Target, the glutamine amidotransferase type-2 domain of Nostoc sp. glutamine--fructose-6-phosphate aminotransferase: CGIVGYIGTQAATDILLAGLEKLEYRGYDSAGIATVWEGEINCVRAKGKLHNLRSKLELIETPAQIGIGHTRWATHGKPEEYNAHPHVDTAMPVAVQNGIIENYRELREELKAKGHVFRSETDTEVIPHLIAEILKNFSASSSSSDFLEAVSQAVNRLEGAFALAVVCADYPDELIVVRQQAPLVIGFGQGEFFCASDTPAIVAYTRAVLPLENGEIARLTPL

Starting design, an 88-residue minibinder: ARMELFDGEGNLLLVASPTPRRFRIVFYALSGATLEAEFSFDGSPLDGESELDESYLEFFSPAAQRHFRTYYRPFAPRAKRQRFRFER

In silico complex, binder last:
Amino acid sequence: CGIVGYIGTQAATDILLAGLEKLEYRGYDSAGIATVWEGEINCVRAKGKLHNLRSKLELIETPAQIGIGHTRWATHGKPEEYNAHPHVDTAMPVAVQNGIIENYRELREELKAKGHVFRSETDTEVIPHLIAEILKNFSASSSSSDFLEAVSQAVNRLEGAFALAVVCADYPDELIVVRQQAPLVIGFGQGEFFCASDTPAIVAYTRAVLPLENGEIARLTPL
Amino acid sequence: ARMELFDGEGNLLLVASPTPRRFRIVFYALSGATLEAEFSFDGSPLDGESELDESYLEFFSPAAQRHFRTYYRPFAPRAKRQRFRFER
């Protein structure tokens, strides 16, 4: 599985696709990209090889300068579009994840009882729902730290080994990334940031790379 | 652009601020003391106490009690590798 993320001054879609192509060498069965533009999430997913995702994205032009992407290994489960990352409800945070969320069943049942509707079979889908549930508890006065705090609280409730990248329409200038025992690196570009599960996805753009350590959370913003 | 990096306890470890020509990193100690370094994108330190290896930038954060390492391949000859420390 592979994670890519971008926030900066360039159009994100081609950067995310190029990054995913560098990670494709492991034989993927599905892929997806989500971008944030004008307070909305645009999520595109495809089963099969990455060219299927590229073909869908060629039908949609977006100037979005922030986004995340994921490729899934072909070794587990059926290659179905609804199981591809990113997992989204358009009104909610959108996340991609490498790894295993060991307590996802307990979290899923709790969230269903609170009215959340799940659309995939993956453990990853609990993450955006949990973040959205936590955000409901914040005051109406928006704070620049609300999204970061919600992600931090959600991560504290997750058990397992994972790496995570999250965006949210209500926080359109923020990309949050987390490492908890699965690899994630940050690339420092010219007025921009990249994130990736492995450096091949970003070395074409920058040689300044900071590997995250377990437990670390980063908030990335354009200014 | 701006990055805030936190440890698992919620402590701020560093703030990185890349611009089109360079990036600046401010490291935070648990005491609140700071250390600031600035680099060009070829990895050469401009005014910092950090130095570059041929393969990566390496610097130490007293707040996190660990070394941060960035992957880097400079075009130019490298400065001698060193580590920098927060003042207390």

The site centres on a target β-strand, Gly215 to Thr221, which pairs with the binder's first strand through backbone hydrogen bonds. From that strand, binder Met3 reaches into a hydrophobic patch of target Ile186, Phe188, Phe193, Ala218 and Leu220, while binder Glu4 forms a salt bridge with target Arg219. The binder's second and third strands also cover part of the patch, and its second helix lies along target Arg207 to Glu213. All structures here are predicted, and every binding outcome is inferred from them, with nothing measured.

## Design 1: Arg73Gln

Glutamine in place of Arg73 leaves the binder about as likely to bind as the starting design, by the model. Neither residue makes a lasting target contact from this position in the second helix. The pose shifts, with binder Lys80 gaining a salt bridge to target Glu216 and binder Arg66 losing one to target Glu213. The starting design remains the running best.

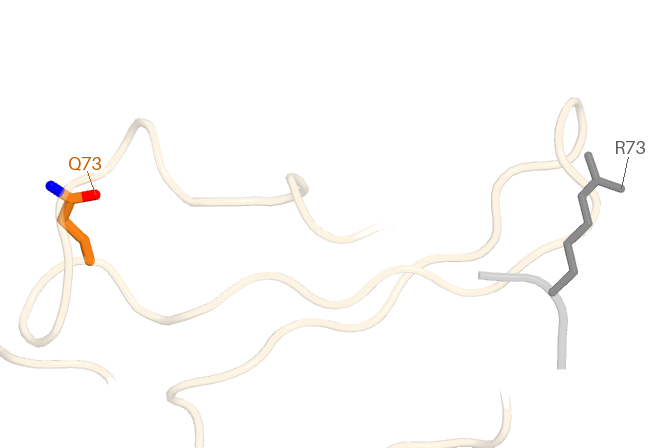
Glutamine (orange) in place of Arg73 (gray), with the old binder laid onto the new pose; target residues, blue in other close-ups, are too distant to be drawn. Throughout, dashed lines are the polar contacts of just the one model drawn; a bond that most other predictions lack is treated as absent in the text.

## Design 2: Pro20Ala

With alanine in place of Pro20, the predicted likelihood of binding is essentially unchanged. Either residue only grazes target Gln190 and Gly191, so this binder loop appears to gain little from the proline ring. The mutation is not kept.

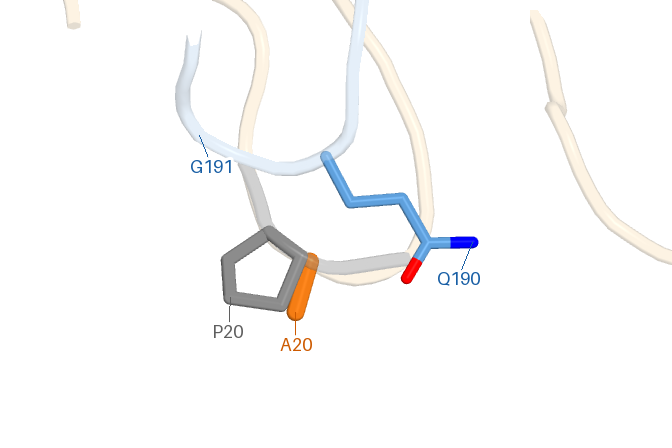
Alanine in place of Pro20, beside target Gln190 and Gly191.

## Design 3: Ala1Thr

Threonine in place of Ala1 makes the design more likely to bind, by the model. Alanine rests against target Gly191, Phe193 and Pro222. Threonine keeps these neighbours, adds target Glu192 and hydrogen bonds to its backbone, although the backbone bond to Pro222 is lost. A somewhat larger side chain bearing a hydroxyl plausibly suits this junction of hydrophobic surface and loop backbone. This design becomes the running best.

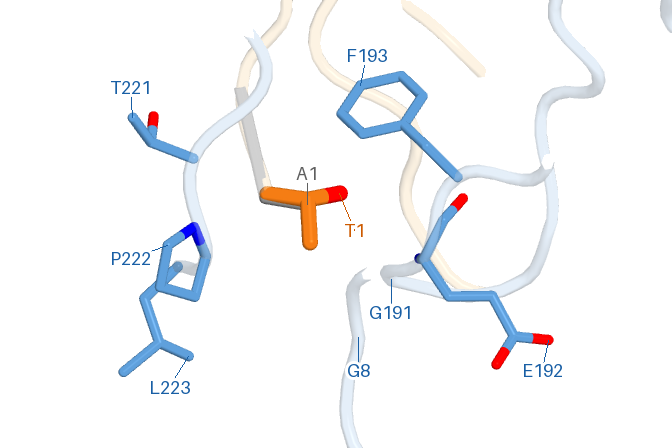
Threonine in place of Ala1, with target Gly191, Glu192, Phe193 and Pro222.

## Design 4: Phe6Ile

The model finds binding neither more nor less likely with isoleucine in place of Phe6. The side chain trades contact with target Leu148 for contact with target Ile217, and the backbone hydrogen bond to Ile217 persists. Strand pairing may matter more here than the side chain does. Phe6 stays.

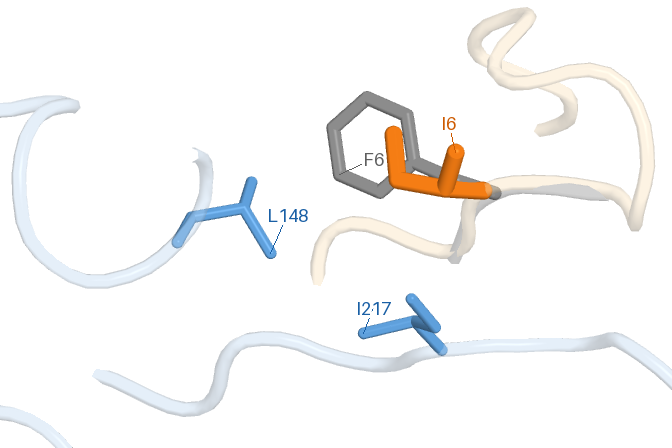
Isoleucine in place of Phe6, near target Leu148 and Ile217.

## Design 5: Leu5Phe

With phenylalanine in place of Leu5, the design is far less likely to bind, by the model. Leucine lies against Glu216 and Ala218 of the target strand. The ring keeps Ala218 but leaves Glu216 for target Ile186 and Leu212, while binder Met3 loses target Ile186 and Phe188. Positions 3 and 5 share a face of the binder strand, so the bulky ring probably crowds the methionine off part of its patch. Leu5 is retained.

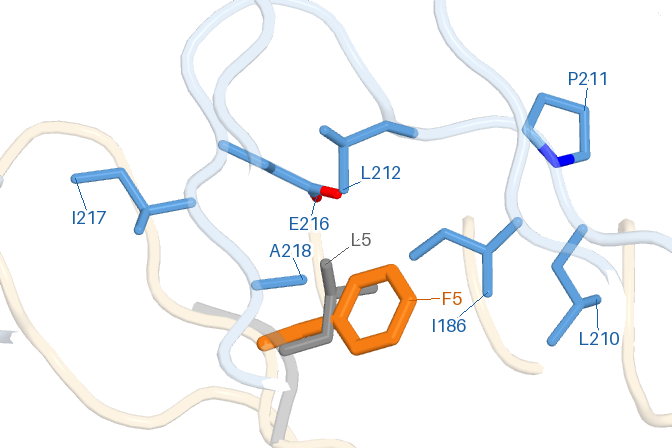
Phenylalanine in place of Leu5, among target Ile186, Leu212, Glu216 and Ala218.

## Design 6: Thr1Ile

Isoleucine in place of Thr1 lowers the modelled likelihood of binding. It keeps threonine's packing partners and also reaches target Ile7, but has no hydroxyl to bond with the backbone of target Glu192. Nearby, binder Arg2 loses a hydrogen bond to target Thr221, and binder Met3 loses target Leu220. The larger β-branched side chain may unsettle the end of the strand, and the running best keeps threonine.

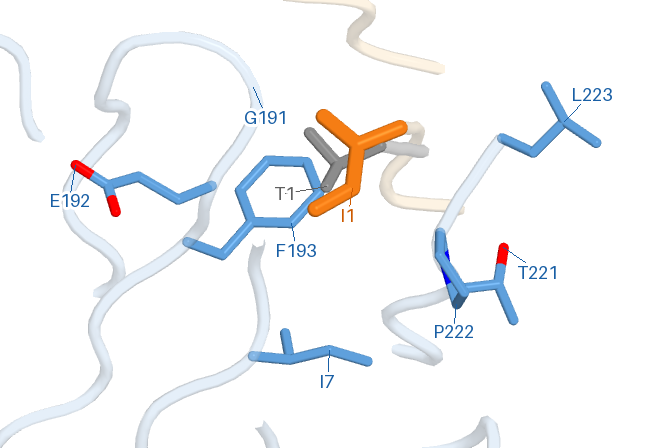
Isoleucine in place of Thr1, with target Ile7, Glu192, Phe193 and Pro222.

## Design 7: Phe6Arg

A design with arginine in place of Phe6 is predicted to be about as likely to bind as the running best. Arginine preserves both the contact with target Leu148 and the backbone bond to target Ile217, its aliphatic stem perhaps standing in for the ring. It is not carried forward.

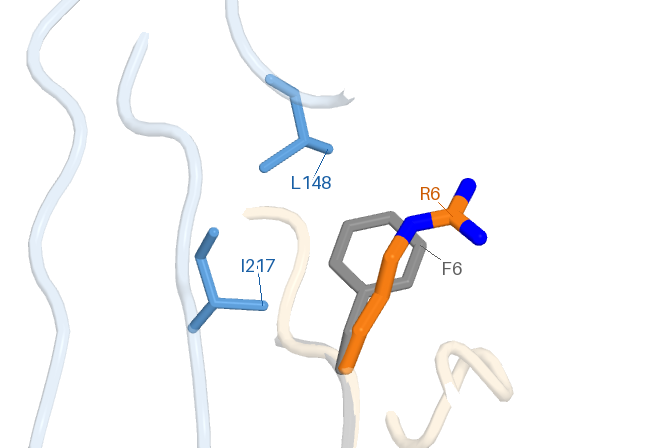
Arginine in place of Phe6, beside target Leu148 and Ile217.

## Design 8: Arg2Gln

Glutamine in place of Arg2 makes no appreciable difference to the computed chance of binding. Both residues hydrogen bond to target Thr221 through their backbone, which suggests that the positive charge is dispensable. The running best is unchanged.

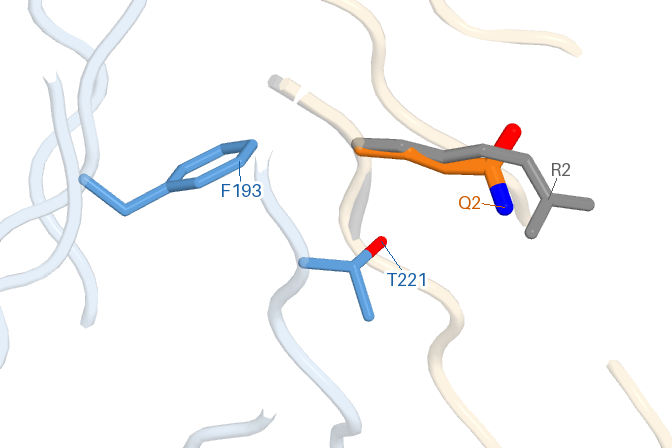
Glutamine in place of Arg2, near target Phe193 and Thr221.

## Design 9: Tyr71Leu

With leucine in place of Tyr71, binding becomes more likely, by the model. In the running best, this tyrosine of the second helix hydrogen bonds to the backbone of target Val209. Leucine gives up that bond and settles against target Phe188 and Leu210, while binder Thr70 and Pro74 gain contact with target Leu210 and Ala208, respectively. Nonpolar packing seems to seat the helix better than the polar contact does. The mutation joins Thr1 in the running best.

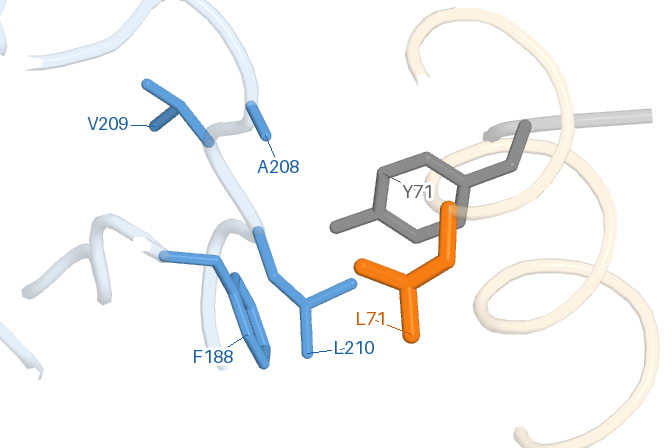
Leucine in place of Tyr71, with target Phe188, Ala208, Val209 and Leu210.

## Design 10: Leu71Met

Methionine in place of Leu71 leaves the predicted likelihood of binding level. It touches target Phe188 and Leu210, as leucine does, and extends to target Ala208 and Val209, but the contacts just gained by binder Thr70 and Pro74 disappear. Either nonpolar side chain apparently serves, and leucine stays.

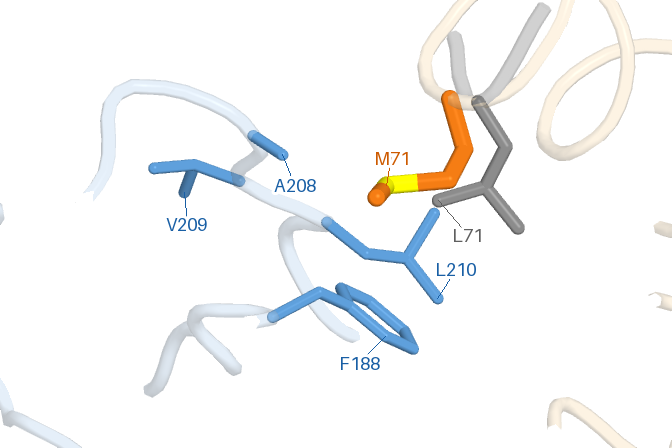
Methionine in place of Leu71, with target Phe188, Ala208, Val209 and Leu210.

## Design 11: Arg2Tyr

The model rates a design with tyrosine in place of Arg2 as less likely to bind. Arginine now touches target Leu223 and lies near the like charge of target Arg219, whereas tyrosine leans on target Thr221. Binder Thr1 also loses its hydrogen bonds to target Glu192 and Pro222 and pairs with Leu223 instead. This rearrangement may outweigh any relief of charge repulsion, so Arg2 remains.

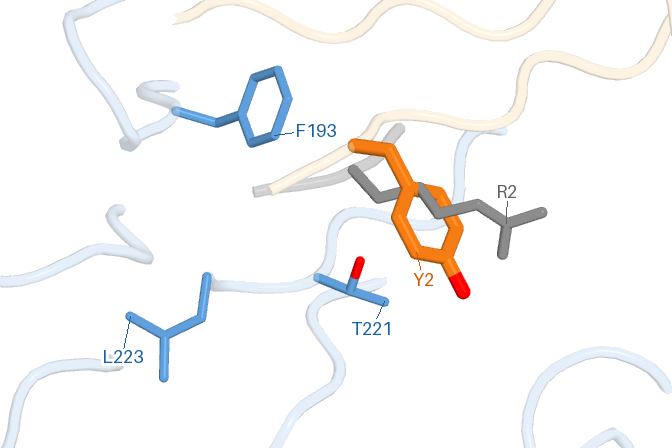
Tyrosine in place of Arg2, near target Phe193, Thr221 and Leu223.

## Design 12: Pro20Ala

Alanine in place of Pro20, now alongside Thr1 and Leu71, again leaves binding about equally likely in the model. Both residues contact target Gln190. Binder Thr1 loses its bonds to target Glu192 and Pro222 here too, so that loss alone is unlikely to explain the preceding outcome. Proline is kept.

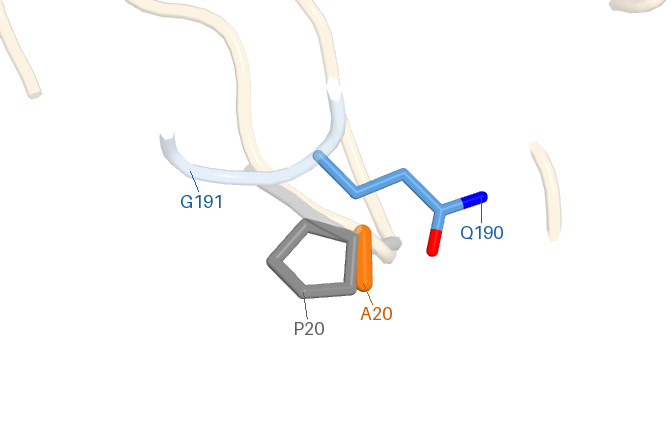
Alanine in place of Pro20, next to target Gln190 and Gly191.

## Design 13: Phe23Leu

Leucine in place of Phe23 makes the binder slightly more likely to bind, by the model. Phenylalanine reaches target Phe188 from the third strand, whereas leucine has no consistent target contact in this design. The contacts do not explain the small gain. Leu23 enters the running best.

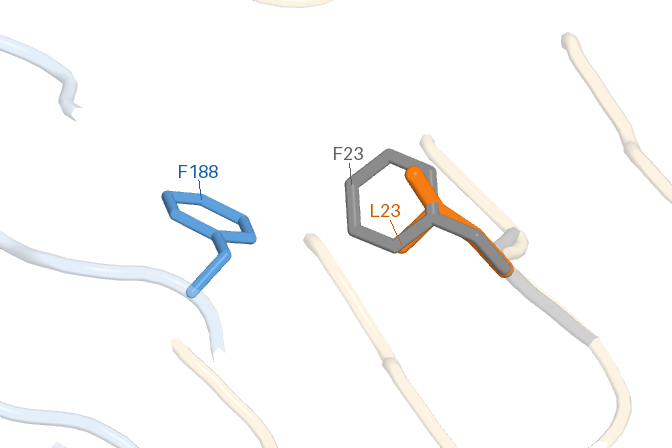
Leucine in place of Phe23, with target Phe188.

## Design 14: Thr1Met

With methionine in place of Thr1, the modelled chance of binding holds steady. Methionine gives up the packing and hydrogen bond with target Glu192, keeps the backbone bond to target Pro222, and reaches target Ile7 and Gly8. The hydroxyl thus appears replaceable, perhaps because a flexible chain can compensate through packing more readily than isoleucine can. Threonine stays.

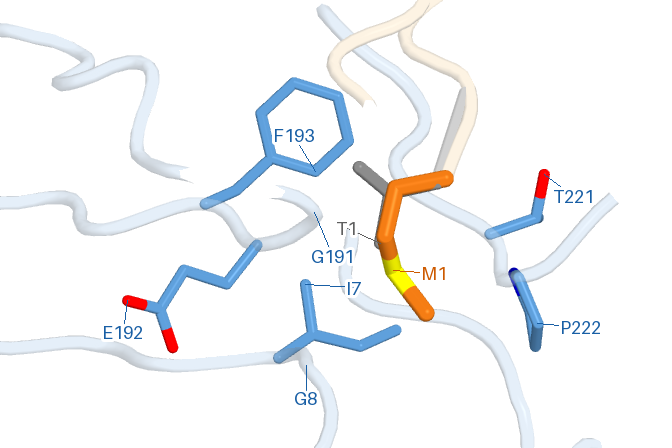
Methionine in place of Thr1, among target Ile7, Gly8, Glu192, Phe193 and Pro222.

## Design 15: Phe6His

Histidine in place of Phe6 has little effect on how likely the model finds binding. Contact with target Leu148 is lost, while the backbone bond to target Ile217 survives, as it does with isoleucine and arginine. This again points to a mainly backbone role, and the mutation is set aside.

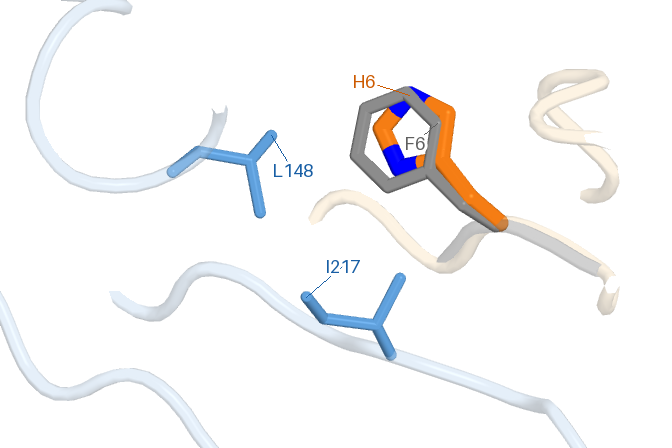
Histidine in place of Phe6, near target Leu148 and Ile217.

## Design 16: Thr70Met

Binding is predicted to be about as likely with methionine in place of Thr70. This helix position exchanges contact with target Leu210 for contact with the adjacent Pro211, apparently an even trade between nonpolar partners. Thr70 is retained.

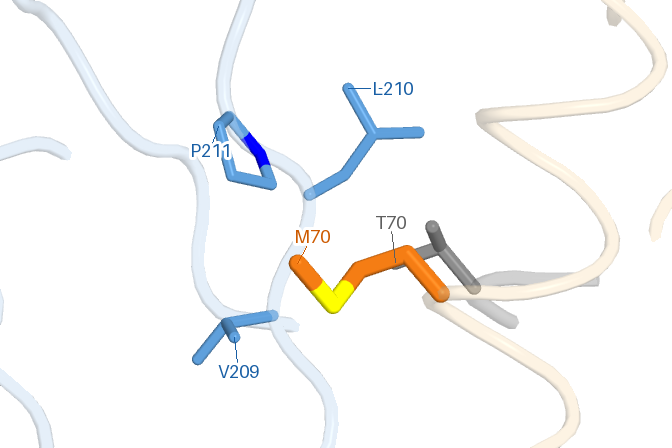
Methionine in place of Thr70, beside target Val209, Leu210 and Pro211.

## Design 17: Pro18Leu

Leucine in place of Pro18 slightly raises the likelihood of binding, by the model. From the second strand, proline touches only target Phe193, while leucine spans target Phe188 and Phe193. Binder Pro20 also gains contact with target Gly191. Fuller coverage of the aromatic patch may account for the gain, and leucine generally suits a strand better than proline does. This design becomes the running best.

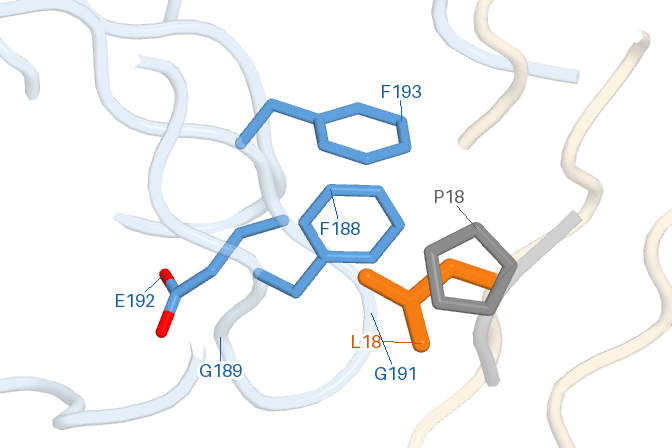
Leucine in place of Pro18, with target Phe188, Gly191 and Phe193.

## Design 18: Ser17Asp

Aspartate in place of Ser17 leaves the design on a par with the running best in predicted likelihood of binding. Serine has no regular target partner. Aspartate reaches target Leu223, whose nonpolar side chain offers little to a carboxylate, and binder Thr1 loses contacts with target Glu192 and Pro222. The mutation is not adopted.

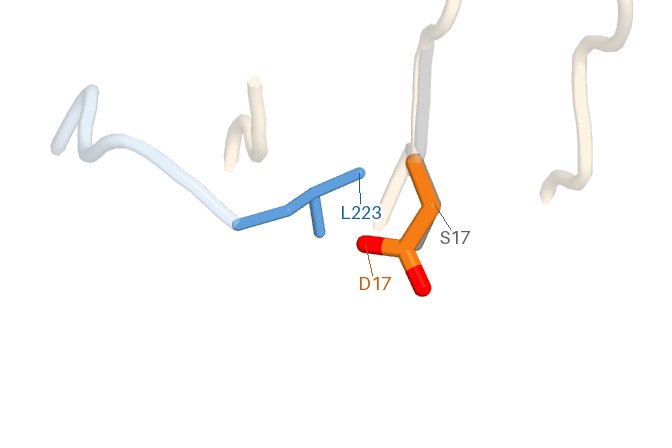
Aspartate in place of Ser17, beside target Leu223.

## Design 19: Pro74Ala

With alanine in place of Pro74, binding is about as likely as before, by the model. Both residues rest on target Ala208, so a methyl group seems sufficient at this point on the helix. Pro74 stays.

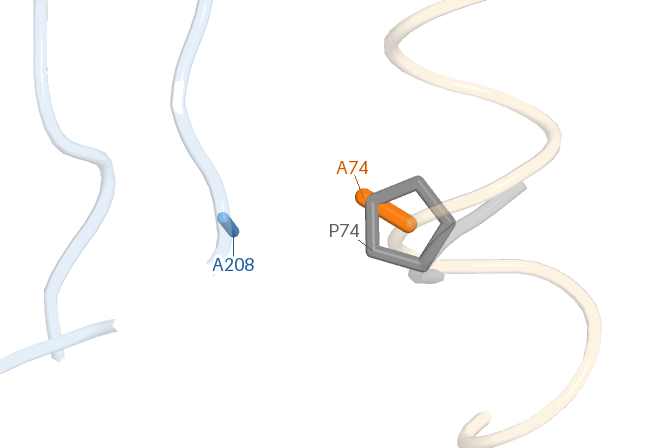
Alanine in place of Pro74, next to target Ala208.

## The overall best and what the target favors

Design 17 is the overall best: TRMELFDGEGNLLLVASLTPRRLRIVFYALSGATLEAEFSFDGSPLDGESELDESYLEFFSPAAQRHFRTLYRPFAPRAKRQRFRFER

It carries threonine in place of Ala1 and leucine in place of each of Pro18, Phe23 and Tyr71. By the model, it is far more likely to bind than the starting design, and its interface is predicted with confidence. In this complex, binder Leu23 does touch target Phe188, and binder Thr1 lies against target Glu192 without the earlier hydrogen bond.

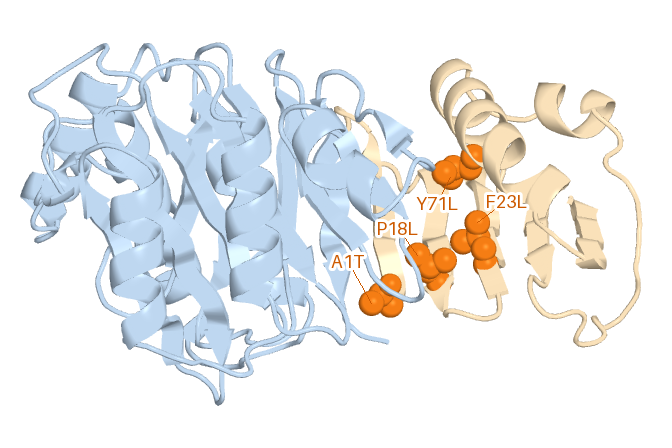
The whole final complex, with the target pale blue, the binder pale orange and the side chains that differ from the start as orange spheres.

The predictions favor a binder whose first strand pairs with target Ile217 to Pro222, and whose nonpolar side chains cover target Phe188, Phe193 and Leu210. Binder Met3 sits in the hydrophobic patch and binder Glu4 pairs with target Arg219, although neither is varied here. Around them, the model prefers leucine at binder position 5, leucine or methionine at 71 and, by slight margins, leucine at 18 and 23. At position 1 it favors threonine or methionine over alanine or isoleucine.

Binder position 6 appears to contribute mainly through its backbone and accepts varied side chains, while position 2 takes arginine or glutamine. Positions 17, 20, 70, 73 and 74 tolerate the one substitution tried at each. The predictions disfavor isoleucine at position 1, tyrosine at position 2 and, most strongly, phenylalanine at position 5, where added bulk seems to disturb the packing of binder Met3.